Q: How can a small helical protein cover a site where greasy side chains from strands and a helix lie among charged loops and backbone groups that need hydrogen-bond partners? That is the problem posed by the imidazole glycerol phosphate synthase subunit HisH from Actinomycetes.

The target sequence is: MIPHMGWNTVDAAPGSQLFAGLDAGTRFYFVHSYAVQKWELETPGESPIAPPLVTWATHHVPFVAAVENGPLAATQFHPEKSGDAGAVLLSNWVKGIS

The starting 75-residue minibinder is: ELERLIREFRRRVEEVARYLPPRFRRVLLRAGRRLVREARSMPPRRARRLIRFMIRHPLGGASEDPEFFKRIVNQ

Predicted structure:
Amino acid sequence: MIPHMGWNTVDAAPGSQLFAGLDAGTRFYFVHSYAVQKWELETPGESPIAPPLVTWATHHVPFVAAVENGPLAATQFHPEKSGDAGAVLLSNWVKGIS
Amino acid sequence: ELERLIREFRRRVEEVARYLPPRFRRVLLRAGRRLVREARSMPPRRARRLIRFMIRHPLGGASEDPEFFKRIVNQ
């Protein structure tokens, strides 16, 4: 386990709604000691349901920073502590709900 | 176990949904039920990983700073 406290960028999933309009250098605030390092969901061919979009980041090793599954989303970072970038991300999420 | 995680996930979705206008609330609750169905059709290890992630930081941490969240949602 390697603690992660501070600002970092993410590798936004292609087609992400959450990260729309945010460039690759945008930083978000992380504070965690554990993170998901493997995301092993079934492929679309084995399930009628489309797989979630997975956004990765790196802190020593790659880890899951965000997941989007339709109107449901979750992040490892804290949008409420990420300044303007966090506000944009939440606004994007609200727009995607409709 | 997976069922305990599913109960917690549903509780978290309902918590976030209370901050949304009714039309968005209905969409979010429907999506939550759909994700539960998906999780029950997956191998249990993968289902637990998905649900645990979705519980910890749902929708950017609305419960951590409700006023920030409300401000963005209600614009």

A: It has to bury nonpolar surface without crowding it or stranding polar groups away from water. All structures here, and all verdicts on binding, are computed rather than measured. Each trial alters the baseline, meaning the best design so far.

Q: Do the binder substitutions F9I and F53V disrupt its predicted association with the target?

A: Yes, predicted association is disrupted, so neither is kept. Binder Phe9 rests on target Leu72, while binder Phe53 sits among target Trp39, Val64, Ala66, Val67, Ala74 and Thr75. Smaller side chains may leave gaps, but the variant cannot be placed reliably, and the two effects are inseparable.

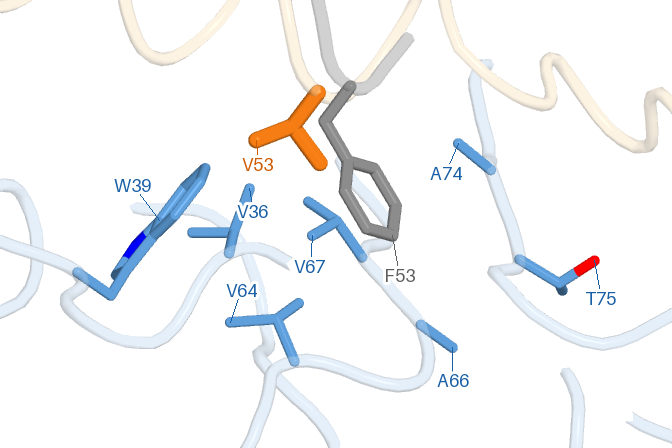
F53V, with the old side chain gray, the new one orange, and target residues including Trp39, Val64 and Val67 blue. Dashes in these pictures mark polar contacts in a single prediction; only those that persist from model to model count as bonds in the text.

Q: Should the F69H variant be expected to bind worse than the baseline?

A: Yes, it is predicted to bind worse and is dropped. Phe69, in the binder's fifth helix, lies against target Leu90 and Trp93. No dependable pose emerges for the variant, but polar histidine probably suits that greasy surface less well.

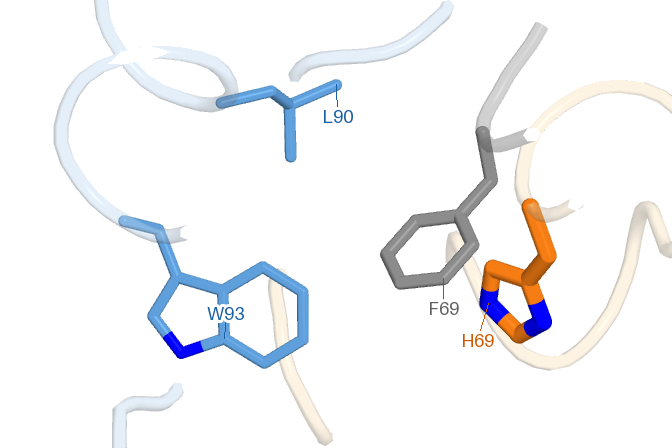
F69H beside target Leu90 and Trp93.

Q: Does V27L with H57N improve predicted affinity?

A: No, predicted affinity drops, and the baseline stands. Binder Val27 touches target Pro71 and Ile97. His57, in a binder loop, hydrogen-bonds to the backbone of target Thr75 and touches Gln76. The variant's placement is uncertain, and neither substitution can be blamed alone.

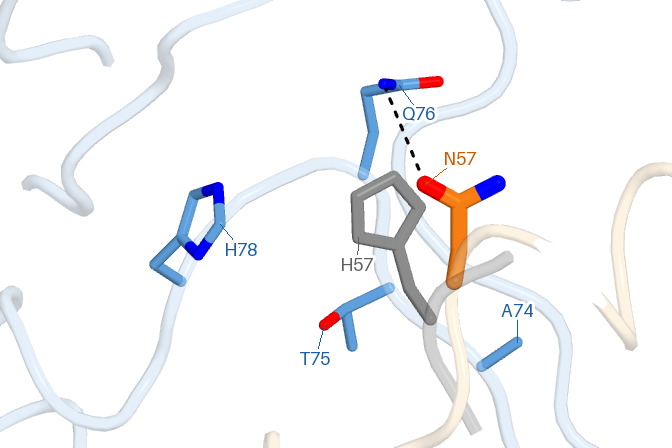
H57N near target Thr75, Gln76 and His78.

Q: What is the modelled effect of F53I on binding?

A: Negative, so Phe53 stays in the binder's third helix. Isoleucine is also hydrophobic, which suggests that the patch between target Trp39 and the strands needs the ring's size or flatness too. There is no trustworthy pose to confirm this.

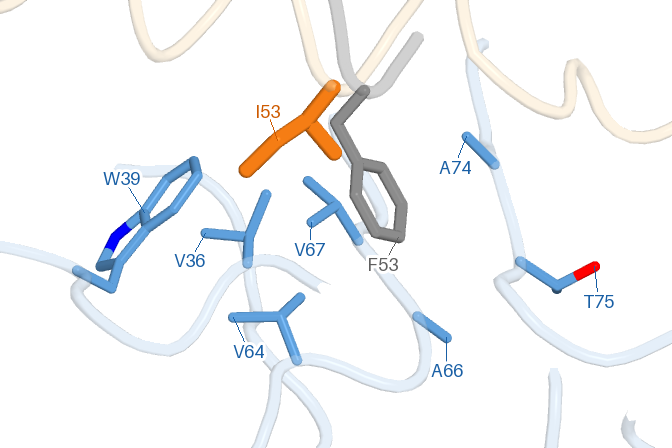
F53I among target Trp39, Val64, Val67 and Ala74.

Q: Does I72F disrupt association in the predictions?

A: Yes, it is predicted to, and it is discarded. Ile72, in the binder's fifth helix, fits against Ala87, Leu90 and Ser91 of the target helix. A ring may be too bulky there, although the variant has no reliable pose.

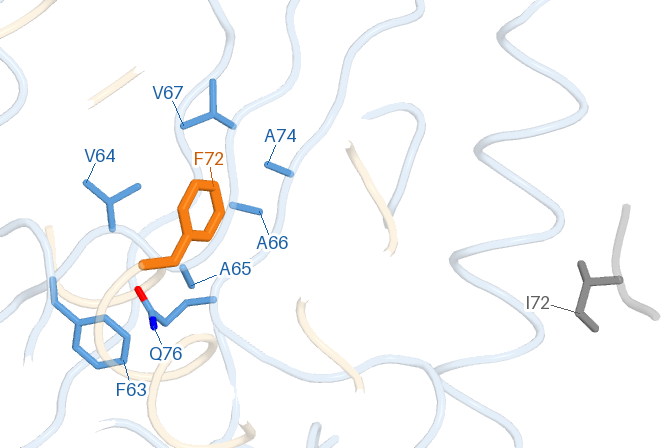
I72F, with the variant laid onto the earlier design's pose and target residues including Phe63, Val64 and Gln76 drawn.

Q: Is the I72V variant expected to bind worse than the baseline?

A: No, predicted binding is about the same, and Ile72 stays. Valine reaches the same target residues, so this spot apparently tolerates a slightly smaller branched side chain.

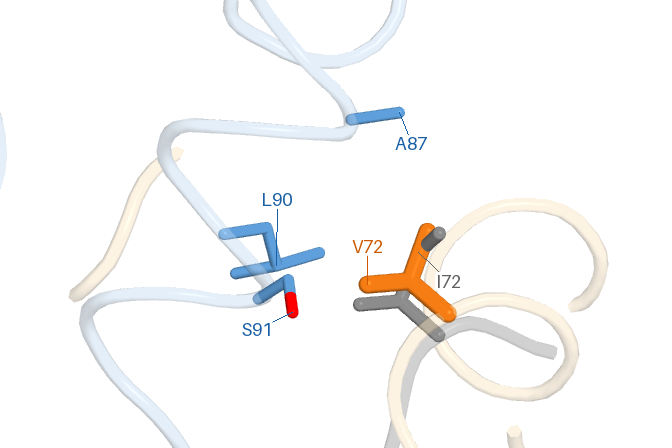
I72V beside target Ala87, Leu90 and Ser91.

Q: Do E38A and H57M together improve computed affinity?

A: Yes, computed affinity improves, and both enter the baseline. In the binder's second helix, Glu38 touches target Ile49, whereas Ala38 touches Pro48 as well. Removing a charge beside these nonpolar residues may help. Binder Met57 only grazes target Thr75 and lacks the histidine's hydrogen bonds, so its contacts explain no gain. Neither substitution can claim the credit alone.

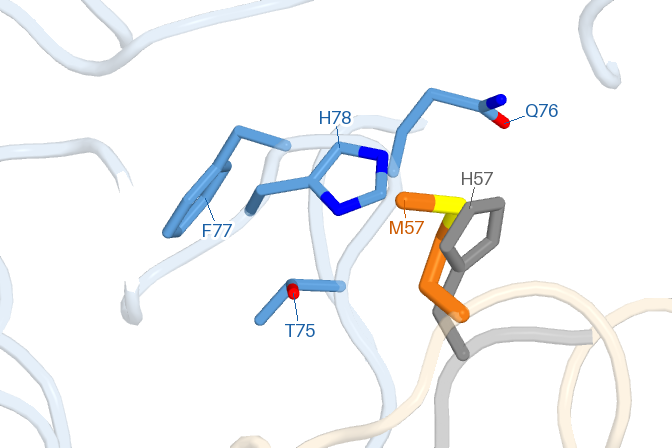
H57M near target Thr75, Gln76, Phe77 and His78.

Q: What is the predicted effect of P58Y on binding?

A: Negative, so it is not kept. Pro58, in the binder's fourth helix, only brushes target Pro79, while tyrosine rests on target Ala73. Contacts also appear elsewhere, including a salt bridge from binder Arg46 to target Glu40, so the contacts do not explain the decline.

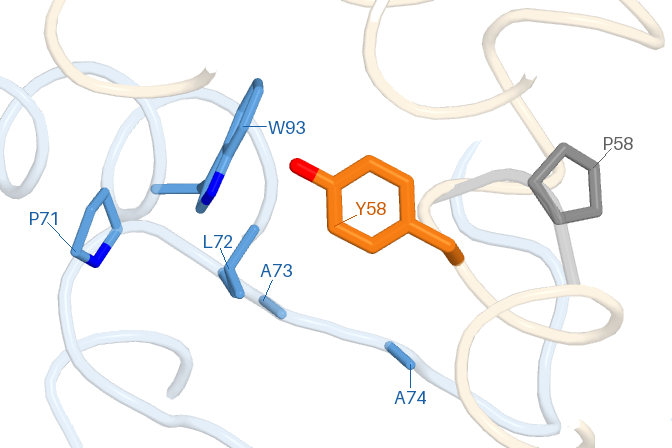
P58Y near target Leu72, Ala73 and Trp93, with the old binder laid onto the new pose.

Q: Does F69L disrupt the modelled association?

A: Yes, modelled association is severely disrupted, and binder Phe69 stays. In this baseline its ring lies against target Trp93, while the variant has no credible placement. Since histidine also fares poorly, the position seems to need a side chain that is both aromatic and nonpolar.

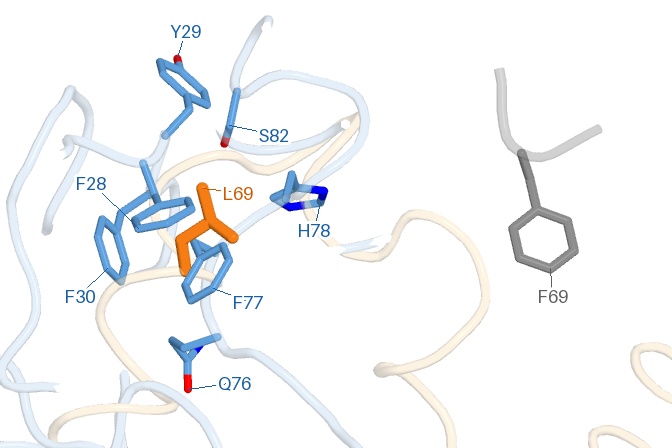
F69L, with the variant laid onto the earlier design's pose and target residues including Phe30, Phe77 and His78 drawn.

Q: Should we expect the R49W variant to bind worse than the baseline?

A: Yes, weaker binding is predicted, so it is set aside. Arg49, in the binder's third helix, skims target Lys38 and Glu40. Tryptophan instead settles on target Val36 and Trp39, while binder Phe53 loses contact with Trp39. The new ring may be competing with a more useful one.

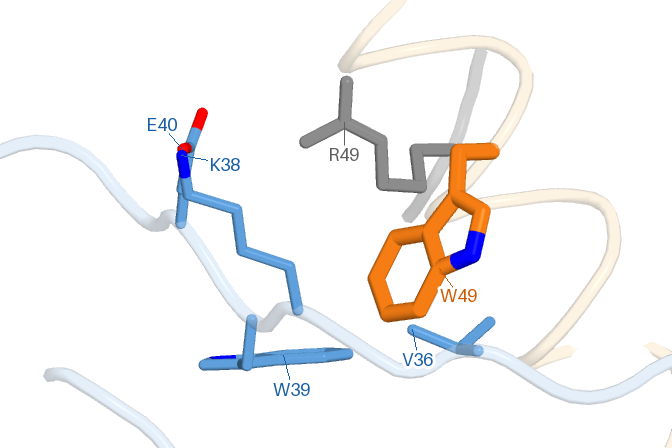
R49W beside target Val36, Lys38, Trp39 and Glu40.

Q: Does F24K improve predicted affinity?

A: Yes, predicted affinity improves, and Lys24 is carried forward. Phe24, in the binder's second helix, leans on target Ile97 and Ser98. Lysine lies along target Val94 and Ile97 and hydrogen-bonds to their backbones. Carbonyls at a helix's end often lack partners, so an amino group on a long hydrocarbon stem plausibly suits this spot. Binder Phe9 and Leu28 also gain contacts with target Leu72 and Trp93, respectively.

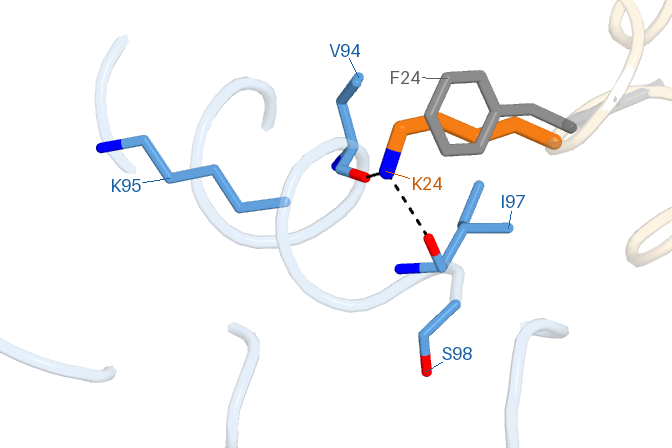
F24K beside target Val94, Lys95, Ile97 and Ser98.

Q: On this baseline, what is the computed effect of P58Y?

A: Neutral, so the binder keeps Pro58. Here proline touches target Trp93, and tyrosine touches target His78 instead, while binder Arg56 loses its packing against target Gln76. The contrast with the earlier P58Y trial suggests that a substitution's effect depends on the surrounding design.

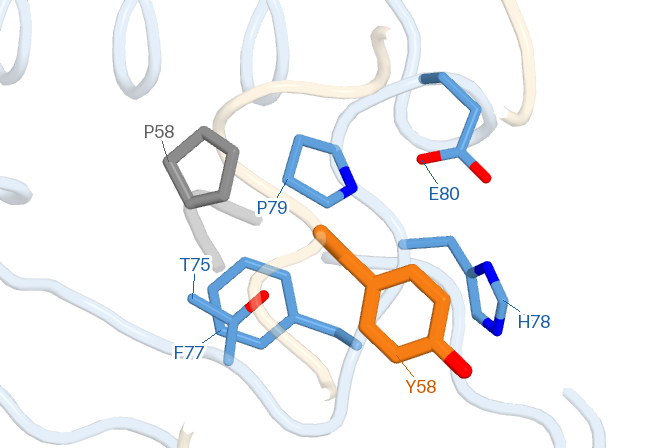
P58Y near target Phe77, His78 and Pro79, with the old binder laid onto the new pose.

Q: Do K24Y and A38L disrupt predicted association?

A: Yes, predicted association suffers greatly, and both are rejected. The binder shifts, and neither new side chain holds a steady contact. Binder position 24 loses its hydrogen bonds to target Val94 and Ile97, and position 38 leaves target Ile49. The lost bonds, the added bulk at 38, or both could be responsible.

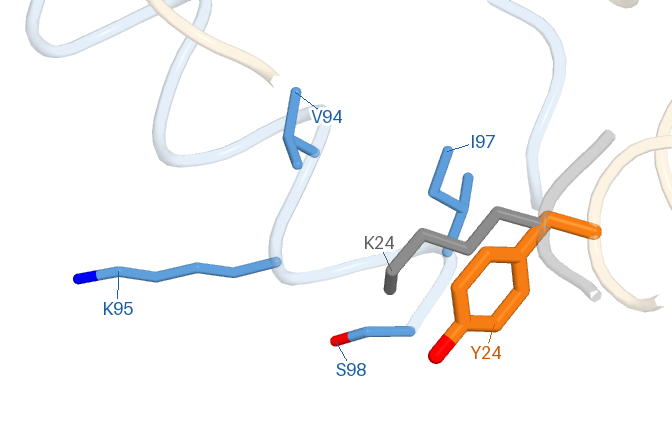
K24Y with target Val94, Lys95, Ile97 and Ser98.

Q: Is the variant with R56S and G60T expected to bind worse than the baseline?

A: No, it is expected to bind about equally, and the baseline is unchanged. Arg56, in a binder loop, hydrogen-bonds to the backbones of target Thr75 and Gln76, while serine makes no lasting contact. Binder Thr60 reaches target Leu90 and Trp93, which glycine does not. Loss and gain may cancel, or both may matter little.

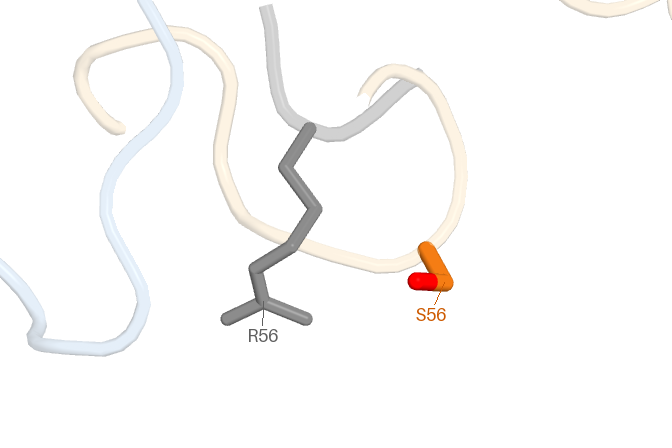
R56S, with the old binder laid onto the new pose and no target residue close enough to draw.

Q: Does V27R with R46E improve modelled affinity?

A: Yes, modelled affinity rises, and both join the baseline. Binder Val27 touches target Pro71, Ile97 and Ser98, whereas arginine concentrates on Ser98 and hydrogen-bonds to its backbone. Binder position 46 touches target Leu41 before and after its charge reverses. The new hydrogen bond may help, as may added packing of binder Leu28 on target Leu72, but the trial isolates neither substitution.

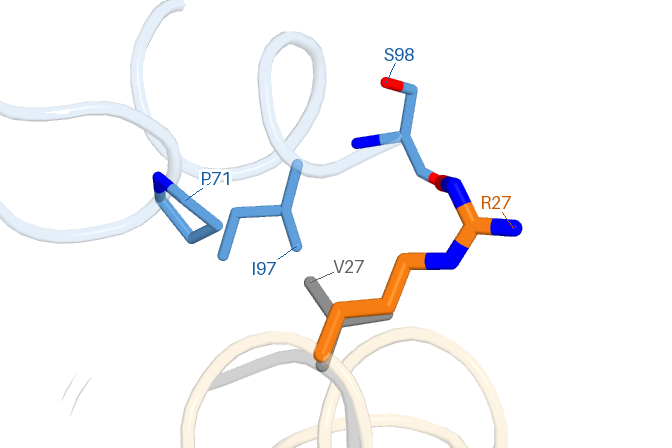
V27R near target Pro71, Ile97 and Ser98.

Q: What is the predicted effect of L35N with E46L?

A: Negative, so neither is kept. Binder position 35 still touches target Leu72, but now sets a polar amide against it, which may be costly. Binder position 46 trades target Leu41 for Glu40, putting leucine beside a charge. Either mismatch could account for the result.

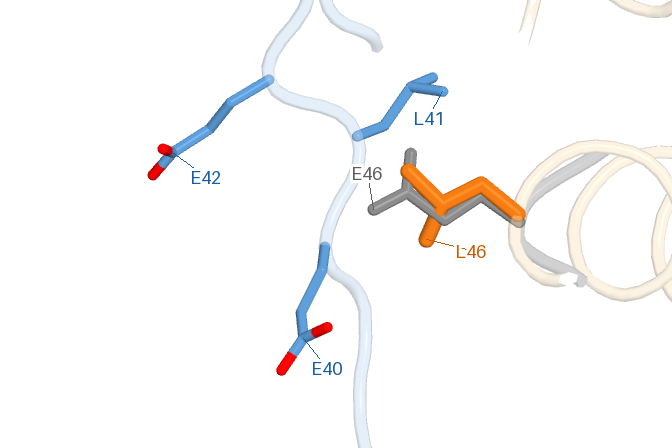
E46L beside target Glu40, Leu41 and Glu42.

Q: Does R23M disrupt the computed association?

A: No, computed association is essentially unaffected, and Arg23 stays. This arginine in the binder's second helix hydrogen-bonds to the backbone of target Ser98, while methionine finds no stable contact. That bond appears dispensable, perhaps because binder Arg27 engages the same residue.

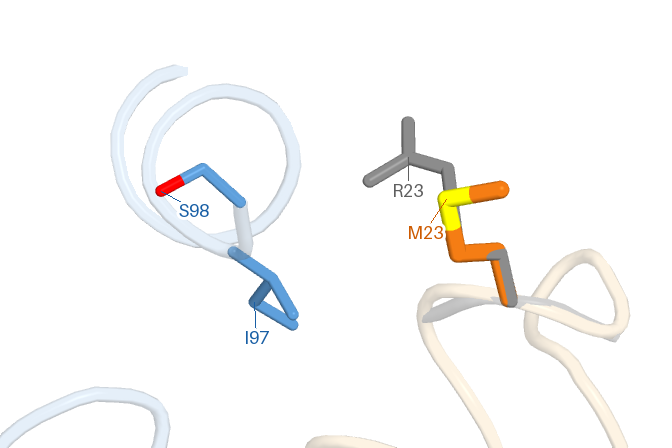
R23M near target Ile97 and Ser98.

Q: Which design is best overall?

A: The one carrying F24K, V27R, E38A, R46E and H57M, which is predicted to bind far better than the start and has a confidently modelled interface.

Its sequence is: ELERLIREFRRRVEEVARYLPPRKRRRLLRAGRRLVRAARSMPPREARRLIRFMIRMPLGGASEDPEFFKRIVNQ

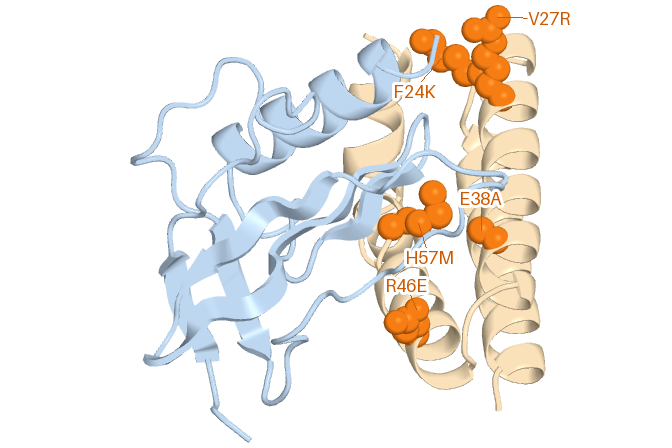
The whole final complex, with the target pale blue, the binder pale orange and the side chains that differ from the start as orange spheres.

Q: What does this target want from a binder?

A: The predictions favor a closely fitted nonpolar core. Binder Phe53 covers target Trp39 and the neighboring strands, and binder Phe69 meets target Trp93. Isoleucine or valine at binder position 72 fits the target helix, while binder Leu28, Leu35 and Met54 gather around target Leu72.

At the rim, they favor lysine at binder position 24, donating hydrogen bonds to the backbone where the target helix ends. Binder Ala38 with Met57, and Arg27 with Glu46, are supported only as pairs.

They argue against replacing the phenylalanines at binder positions 53 and 69 with smaller or more polar side chains, and against large rings at 49 or 72. Less certainly, they discourage a ring at 24, bulk at 38 and polarity at 35. Extra contacts alone do not ensure better predicted binding, so each side chain should match the shape and polarity of the surface it faces.